The target is the signaling pathway modulator ZraP from Pseudomonas, or possibly one domain of it.

Target sequence: MNKSRLLAGALLLSLAANVFLGSWLLTRSAHHSGFAQMQGDPGGPRLKHLMGRMQKLPDEQRQQIREKMRELAPQMQALVKASREQRQAIEQLMQAPQLDTGQLQAAFAGQREIQEKMQDLRQQMLIGIAGTLTPEQRVQLFQGKAR

Starting minibinder sequence: DLKEIKEEIMELMELLLNEDDPDEAEEIMEEVFDIWFYLDKKLDELKAELEDSEDDDDDHDELEEEIKQVEFLLMILMFLMLIYMFRYPSQ

The two are predicted to dock like this:
């Protein structure tokens, strides 16, 4: 349905991809302070290290990871959509001529529930990936930059 | 055809890594999910087609290469999903 949007950028993408990869590496070293400040968090340098090593995994393990993601991706999509809808609802309530504090409190409670489910899903993704690995692979991948 | 999809995925990666607005990040993720589901279905179709082909068929080698490319793109999309989930605005 959105093919024209996808194609609008496509012709420049080989040049953009080369600049993007170079820019991504530079940004990673210079301006990833947000991820760097979360050191010890699974989302930072360990995630990028994990991705590189997962590309080298045997076909069977990569297939197992794909099957786990097939299970989790619809849940993630639903949560992303719910998060967007909740944020839009909060914006509408804040812009209303009369502030309905009861509805606003309910909307914030819904937002907290979505965030809790997002955290559970993050953990399921990491557990699912870890469950496909040998103990040696897990040590290597989650040890950080130690090689 | 996969070349265009690969280029779109790389564009989405650049957009996601540089996007601070939660609404724009979620819009980017909607496209990530659309491509994920398309490629996941395409992978199943390619594997079924490979199973039906003969080992000495020229199409067999081409199917194996296409399958590897689709599997790689799915891994990149998984990486984007993880970046979104851990980066933020869902804290």
């Amino acid at each position: 349905m959105n093919k024209s949007r996808l194609l609008a950028g496509a012709l420049l993408l080989s040049l953009a991809a080369n600049v993007f990869l170079g820019s991504w590496l530079l940004t990673r070293s210079a301006h990833h302070s947000g991820f760097a400040q979360m050191q010890g968090d699974p989302g930072g340098p360990r995630l990028k290290h994990l991705m590189g090593r997962m590309q080298k995994l045997p076909d069977e393990q990569r297939q197992q990871i794909r099957e786990k993601m097939r299970e989790l991706a619809p849940q993630m999509q639903a949560l992303v959509k719910a998060s967007r809808e909740q944020r839009q609802a909060i914006e509408q309530l804040m812009q209303a001529p009369q502030l309905d504090t009861g509805q606003l409190q309910a909307a914030f409670a819904g937002q907290r529930e979505i965030q809790e489910k997002m955290q559970d899903l993050r953990q399921q993704m990491l557990i699912g990936i870890a469950g496909t690995l040998t103990p040696e692979q897990r040590v290597q991948l989650f040890q950080g930059k130690a090689r | 055809d996969l070349k265009e999809i690969k280029e779109e995925i790389m564009e989405l990666m650049e957009l996601l890594l540089n996007e601070d607005d939660p609404d724009e990040a979620e819009e980017i993720m909607e496209e990530v999910f659309d491509i994920w589901f398309y490629l996941d279905k395409k992978l199943d179709e390619l594997k079924a087609e490979l199973e039906d082909s003969e080992d000495d068929d020229d199409d067999h080698d081409e199917l194996e290469e296409e399958i590897k490319q689709v599997e790689f793109l799915l891994m990149i999309l998984m990486f984007l999903m993880l970046i979104y989930m851990f980066r933020y605005p869902s804290q």

Every structure and binding outcome here comes from prediction, and nothing has been measured.

How would you characterise the binding of a mutant carrying p.Glu14Gln, p.Met29Ser and p.Leu43Lys? Predicted binding is severely impaired, so the starting binder remains the working design. Binder Gln14 gains a hydrogen bond to the backbone of target Gln37, and position 29 makes no lasting contact either way. Binder Leu43 lay against target Arg66, where lysine now sets one positive charge beside another. Repulsion is a plausible culprit, though the mutations are not tested separately.

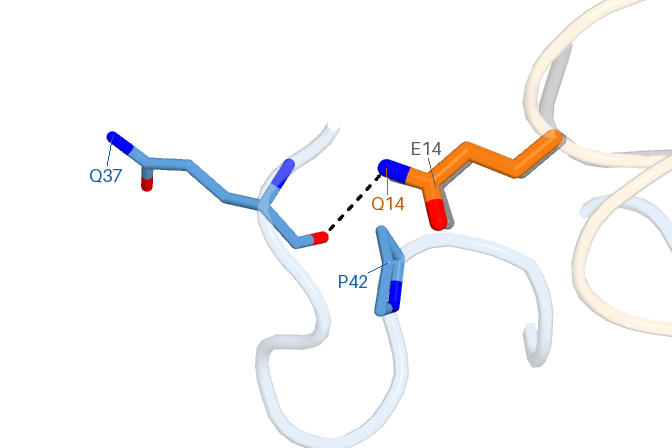
The site of p.Glu14Gln near target Gln37 and Pro42, with the old binder laid onto the new pose, the old side chain gray, the new one orange and target residues blue. Throughout, dashed lines are the polar contacts of just the one model drawn; the text follows the consensus of the predictions, so the two can differ.

Do p.Glu27Gln, p.Phe33His and p.Phe37Asp compromise binding? Yes, predicted binding is compromised. In the binder's second helix, Phe33 covered target Met76, Gln77 and Val80, while Phe37 covered Ala73, Pro74 and Gln77. Histidine loses Val80, aspartate offers only a hydrogen bond to Gln77, and binder Gln27 just grazes target Arg84. Polar side chains probably make a poor cover for this largely nonpolar stretch.

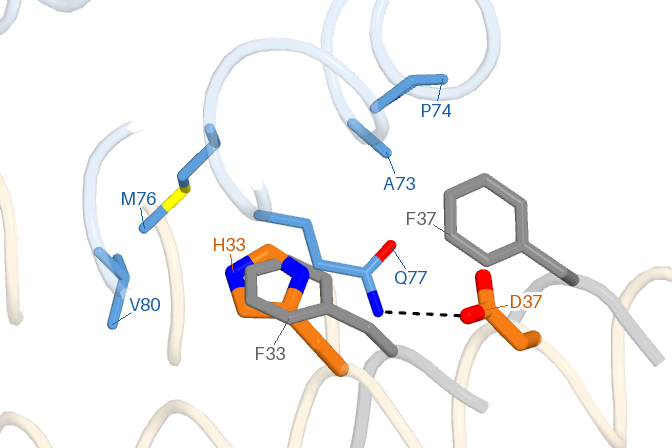
The mutations p.Phe33His and p.Phe37Asp beside target Ala73, Pro74, Met76, Gln77 and Val80.

Is the combination of p.Pro22Lys, p.Glu26Tyr and p.Glu27Trp a gain, a loss or neutral? A large predicted loss, and the complex cannot be modelled reliably. Binder Glu26 had a salt bridge to target Arg87 and a hydrogen bond to Ser83, while binder Pro22 brushed Arg87 and Glu27 was free. Removing acids and adding lysine and bulky rings probably suits this arginine-rich patch badly.

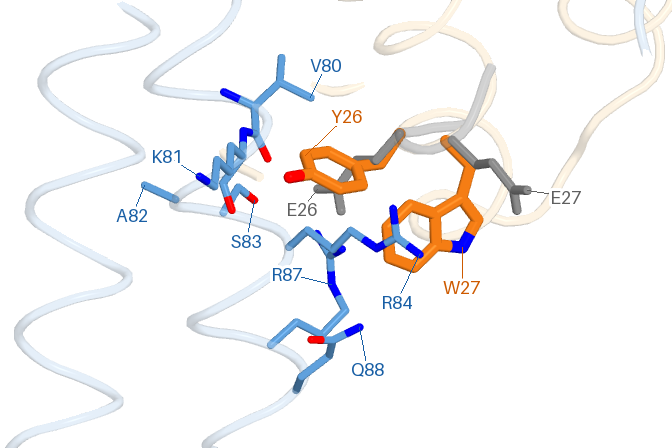
The mutations p.Glu26Tyr and p.Glu27Trp, laid onto the earlier design's pose, near target Val80, Ser83, Arg84 and Arg87.

What does p.Phe86Asn do to binding? Predicted binding improves, and this mutant becomes the working design. Phe86, in the binder's third helix, rested against target Arg122 and Leu126, whereas asparagine only skims Met38 and Arg122. The binder resettles: its Glu71 pairs with target Arg66 as its Asp44 lets go, and its Tyr88 reaches target Ser83 and Gln115. The smaller side chain may help by allowing this new seating.

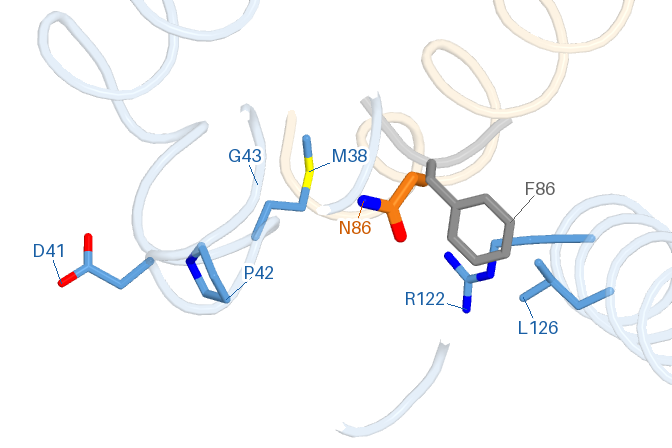
The mutation p.Phe86Asn with target Met38, Arg122 and Leu126.

Does p.Glu62Asp weaken binding? No, predicted binding is intact, and the working design stands. Position 62 lies in the binder's third helix, but neither acid holds on to the target, and the charge is conserved.

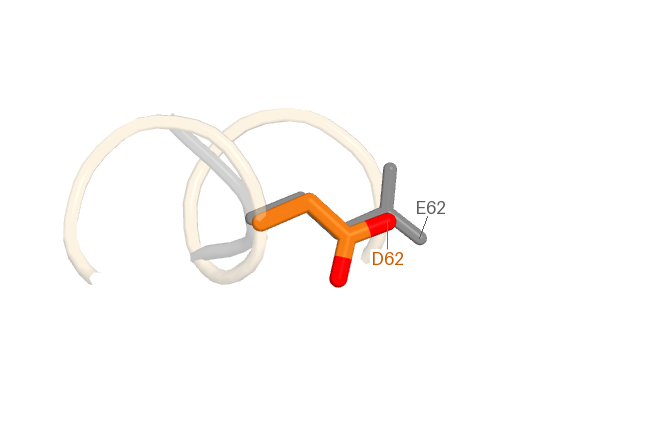
The site of p.Glu62Asp, with the old binder laid onto the new pose and no target residue close enough to draw.

Would you call p.Lys6Leu with p.Ile76Val a gain, a loss or neutral? Neutral, by prediction. In the binder's first helix, Leu6 finds target Leu12 where lysine had no partner, and binder position 76 stays out of steady contact. Target Arg66 regains binder Asp44 but loses Glu71, which may be an even trade.

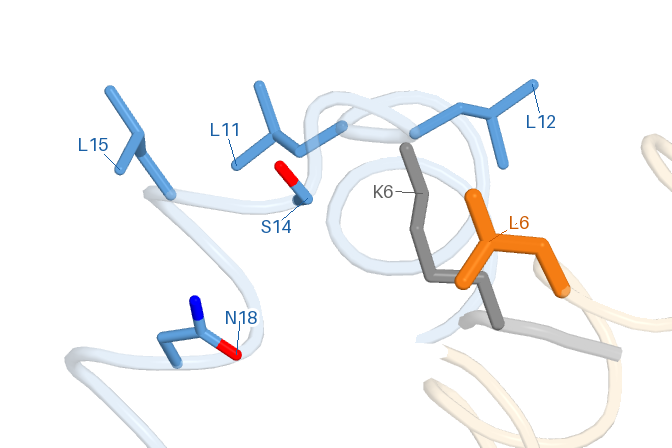
The mutation p.Lys6Leu near target Leu11, Leu12 and Leu15.

How does binding respond to p.Asp40Asn and p.Asp44Glu? It is predicted to be essentially unchanged. Both aspartates, in the binder's second helix, formed salt bridges with target Arg70. Asn40 now simply leans on that arginine, while Glu44 preserves the charge pairing. The remaining acid seems to be enough, even with the bridge from binder Glu30 to target Arg84 also gone.

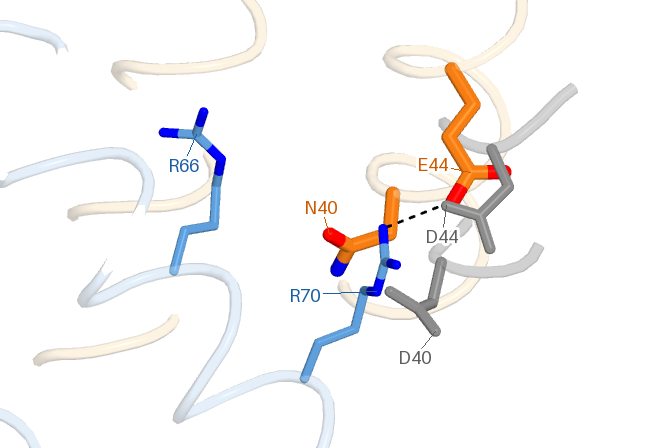
The mutations p.Asp40Asn and p.Asp44Glu beside target Arg66 and Arg70.

Does p.Lys6Leu on its own compromise binding? No, predicted binding holds about level. This time the leucine meets target Leu13 and Ala17, and the binder's first helix picks up target Leu21, Trp24 and Arg28, while binder Glu71 loses target Arg66. Since Leu6 finds different partners in different models, it probably has no well-defined site.

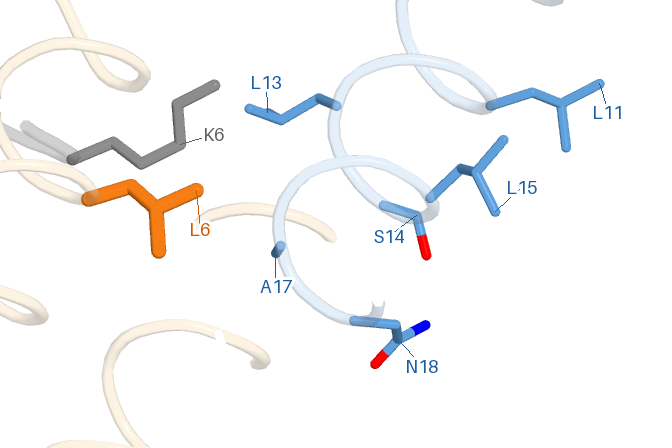
The mutation p.Lys6Leu near target Leu13 and Ala17.

Gain, loss or neutral for p.Glu30Asp with p.Met85Leu? A predicted gain, and both pass into the working design. Binder Asp30 keeps the salt bridge to target Arg84. Binder Leu85 fills the same hollow as methionine, among target Met76, Met118, Leu121, Arg122 and Met125, though a backbone hydrogen bond to Arg122 disappears. Less flexible side chains may cost less to hold in place, but the contacts do not explain the gain or assign it to either mutation.

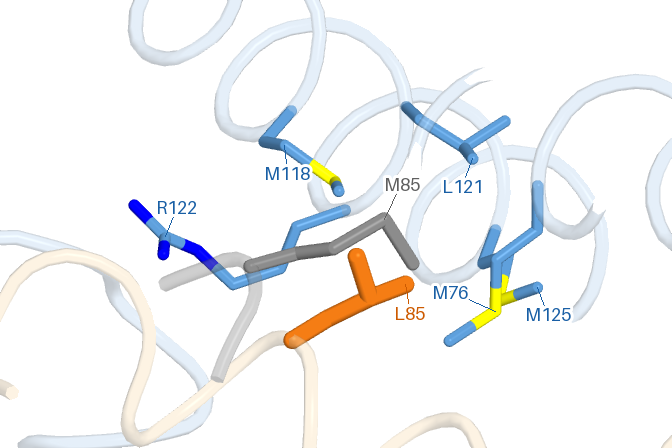
The mutation p.Met85Leu among target Met76, Met118, Leu121, Arg122 and Met125.

What is the outcome of p.Phe37Tyr, p.Phe72Met and p.Tyr88Gln? Predicted binding is about the same, so they are left behind. Binder Tyr37 trades the old nonpolar contacts for a hydrogen bond to target Gln77, and binder Met72 hardly reaches target Gln55, which phenylalanine lay against. Binder Gln88 keeps target Met118 but gives up Ser83 and Gln115. Aspartate at 37 also bonded to Gln77, so retaining a ring may matter, though the accompanying mutations differ.

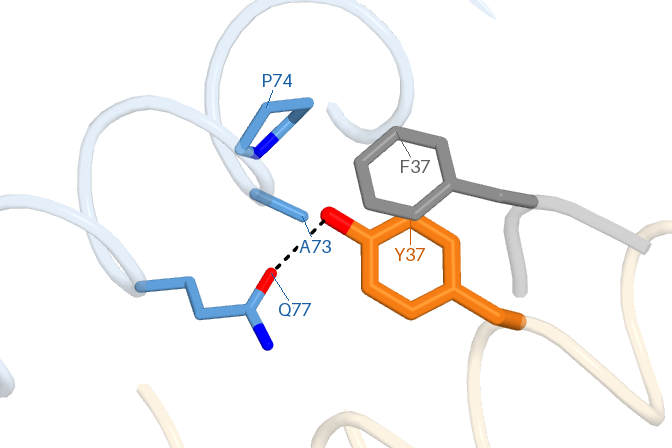
The mutation p.Phe37Tyr beside target Ala73, Pro74 and Gln77.

Is binding harmed by p.Pro89Val? No, the prediction hardly moves. Proline in the binder's tail only brushed target Gln119, and valine settles against both Gln119 and Met118. Extra contact at this probably mobile end earns it no place in the working design.

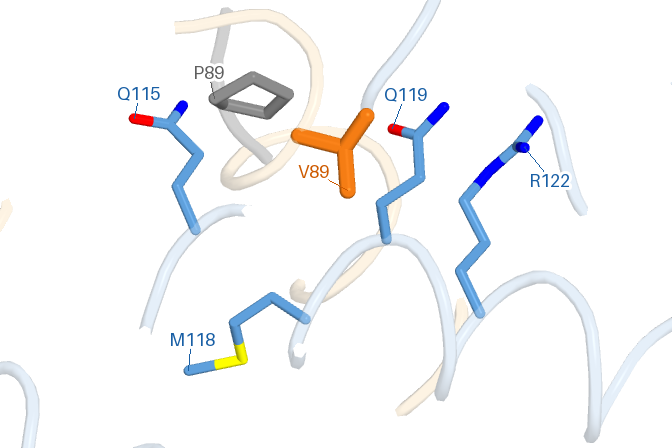
The mutation p.Pro89Val near target Gln115, Met118, Gln119 and Arg122.

Where does p.Tyr88Phe fall: gain, loss or neutral? It is predicted to be neutral. Without its hydroxyl, the binder's ring loses the hydrogen bond to target Ser83 and drifts away from Gln115 and Met118. Binder Pro89 takes up those last partners, which may compensate. As with glutamine here, the Ser83 bond appears dispensable.

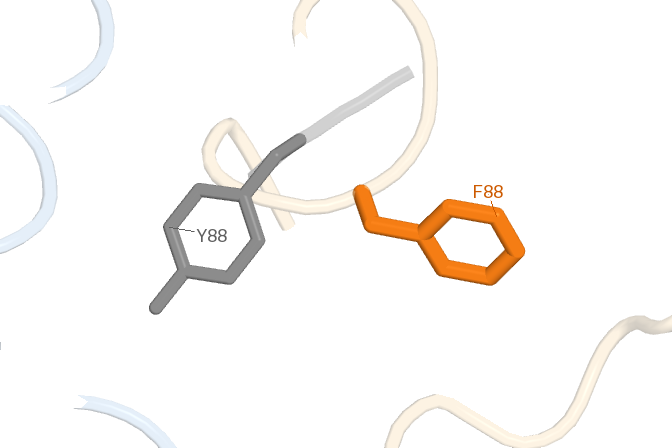
The site of p.Tyr88Phe, with the old binder laid onto the new pose and no target residue close enough to draw.

How would you describe binding after p.Asp20Gln? Unchanged, as computed. In these models the position, in the loop between the binder's first and second helices, has no lasting target partner as either aspartate or glutamine.

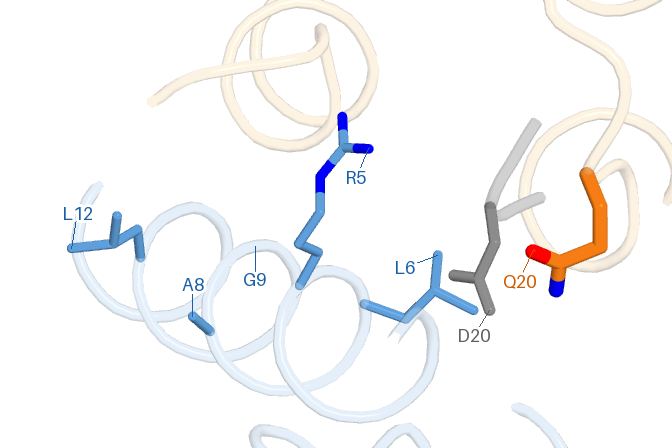
The mutation p.Asp20Gln with target Arg5, Leu6 and Leu12.

Do p.Glu26Asp, p.Phe72Tyr and p.Ser90Asn compromise binding? They don't; they are predicted to strengthen it, and this mutant becomes the working design. Binder Asp26 keeps target Val80 and the salt bridge to Arg87, swapping the Ser83 hydrogen bond for a backbone one with Arg84. Binder Tyr72 stays against target Gln55, and binder Asn90 hydrogen-bonds to target Gln123, where serine had no partner. Binder Pro22 and Pro89 add backbone bonds to target Arg87 and Gln119. Both ends of the interface may be better secured, but no single mutation can claim the credit.

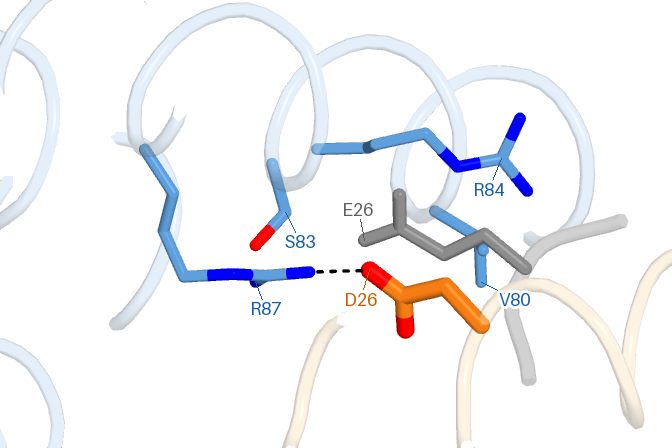
The mutation p.Glu26Asp beside target Val80, Ser83, Arg84 and Arg87.

Is p.Asp20Val with p.Asp30Asn a gain, a loss or neutral? Neutral in the prediction, so both aspartates stay. In the working design binder Asp20 now reaches target Trp24 and Arg28, and valine loses both. Binder Asn30 gives up the salt bridge to target Arg84 and only grazes Val80. Binder Asp40 and Asp44 gain bonds to target Arg66, perhaps offsetting these losses.

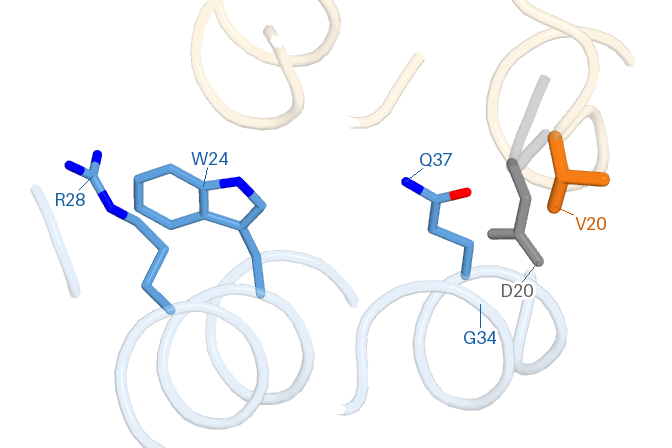
The mutation p.Asp20Val near target Trp24 and Arg28.

What becomes of binding with p.Glu19Val? It is predicted to stay much as it was. Neither side chain at this binder loop position engages the target steadily, so valine's nonpolar surface presumably has nothing to offer.

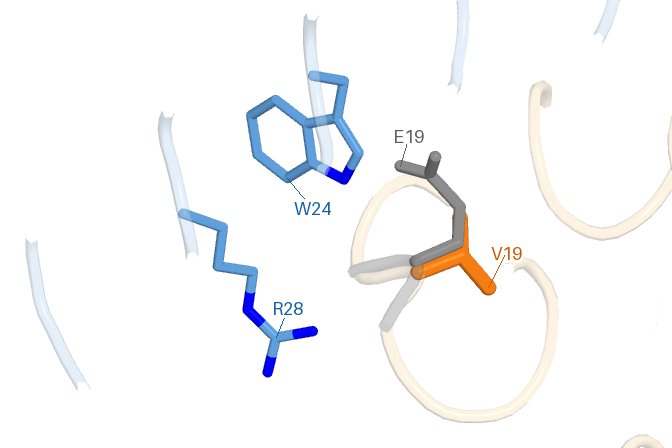
The site of p.Glu19Val near target Trp24 and Arg28, with the old binder laid onto the new pose.

Does binding suffer with p.Met29Asp, p.Asp30Trp and p.Glu71Lys? Yes, predicted binding is badly compromised, and no trustworthy arrangement emerges. Binder Met29 lay at the edge of target Met76 and Val80, binder Asp30 paired with target Arg84, and binder Glu71 with target Arg62 and Arg66. Asparagine at 30 was tolerated, so losing that charge is unlikely to be the whole story. Tryptophan's bulk, an acid beside nonpolar residues and a lysine facing arginines could each contribute.

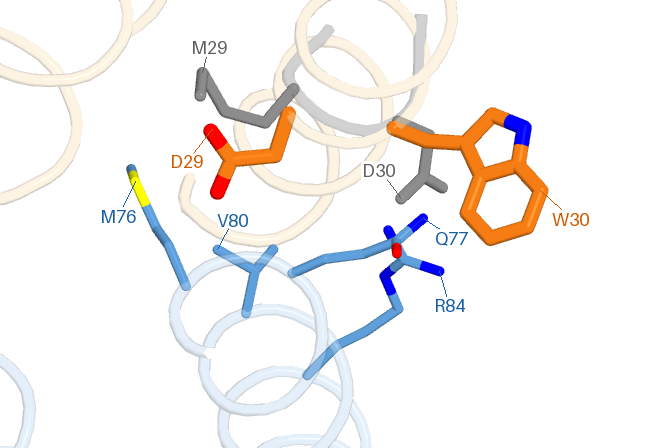
The mutations p.Asp30Trp and p.Met29Asp, laid onto the earlier design's pose, near target Met76, Gln77, Val80 and Arg84.

Gain, loss or neutral for p.Leu43Phe and p.Leu82Tyr? Predicted neutral, and neither is kept. Binder Phe43 lies along target Arg66 as leucine did, without the charge that lysine brought. Binder Tyr82 retains target Met125 and Leu126 and adds a hydrogen bond to Arg122, while the bonds from binder Lys47 and Asn90 to target Gln63 and Gln123 lapse. Both sites seem to have room for a ring.

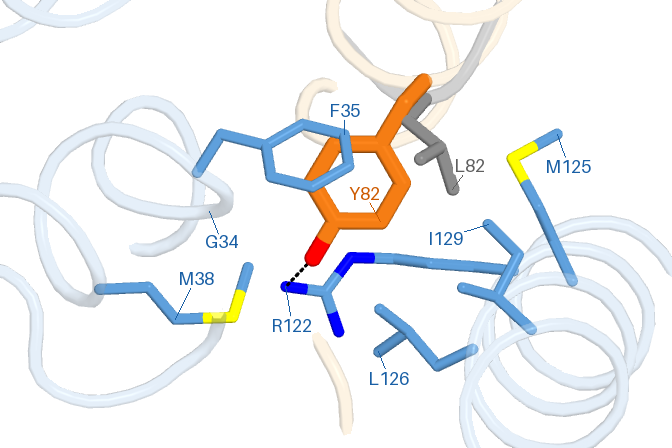
The mutation p.Leu82Tyr with target Arg122, Met125, Leu126 and Ile129.

How would you characterise binding with p.Glu54Pro? Unchanged, by prediction. The position lies away from the target, in the loop between the binder's second and third helices, where proline's rigidity is apparently tolerated. Binder Phe79 exchanges target Leu47 for Met38, with no evident net benefit.

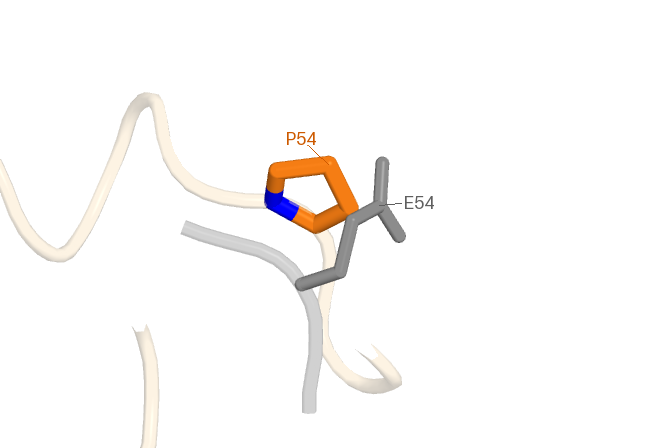
The site of p.Glu54Pro, with no target residue close enough to draw.

The best design overall therefore carries p.Glu26Asp, p.Glu30Asp, p.Phe72Tyr, p.Met85Leu, p.Phe86Asn and p.Ser90Asn. It is predicted to bind far better than the starting binder, with a confidently modelled interface.

Final sequence: DLKEIKEEIMELMELLLNEDDPDEADEIMDEVFDIWFYLDKKLDELKAELEDSEDDDDDHDELEEEIKQVEYLLMILMFLMLIYLNRYPNQ

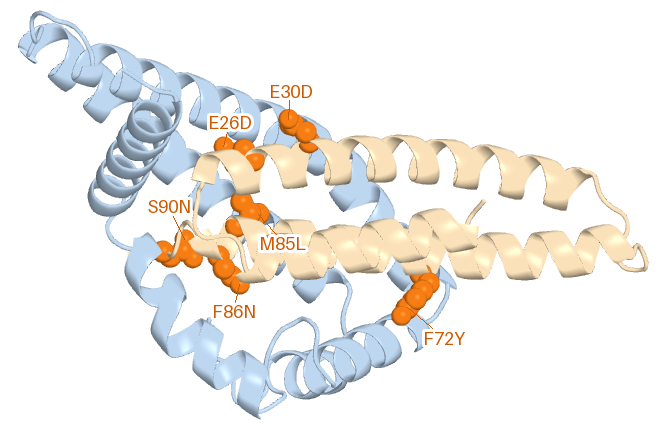
The whole final complex, with the target pale blue, the binder pale orange and the side chains that differ from the start shown as orange spheres.

So what does this target want from a binder? The predictions favor a nonpolar centre bordered by acids. On the binder's second helix, aromatic side chains at 33, 36 and 37 cover the target from Met69 to Val80. On its third, Met75, Met78, Phe79, Met81, Leu82, Tyr84 and Leu85 meet a methionine-rich target surface that includes Met51, Met54, Met76, Met118 and Met125.

Around this centre, the models favor acids at binder 23 and 26 for target Arg87, at 30 for Arg84, at 40 or 44 for Arg70, and at 71 for Arg62 and Arg66, although some of these bridges can be spared. Binder 43 suits an uncharged, nonpolar side chain, and 86 does better with small, polar asparagine than with phenylalanine, the clearest gain from a single mutation.

The predictions argue against lysines facing the target's arginines, bulky rings replacing the acids at binder 26 and 30, and stripping the phenylalanines from 33 and 37 together, though each warning rests on combined mutations. Extra contacts from binder 6 or 89, and changes at positions that face away from the target, bring little predicted benefit.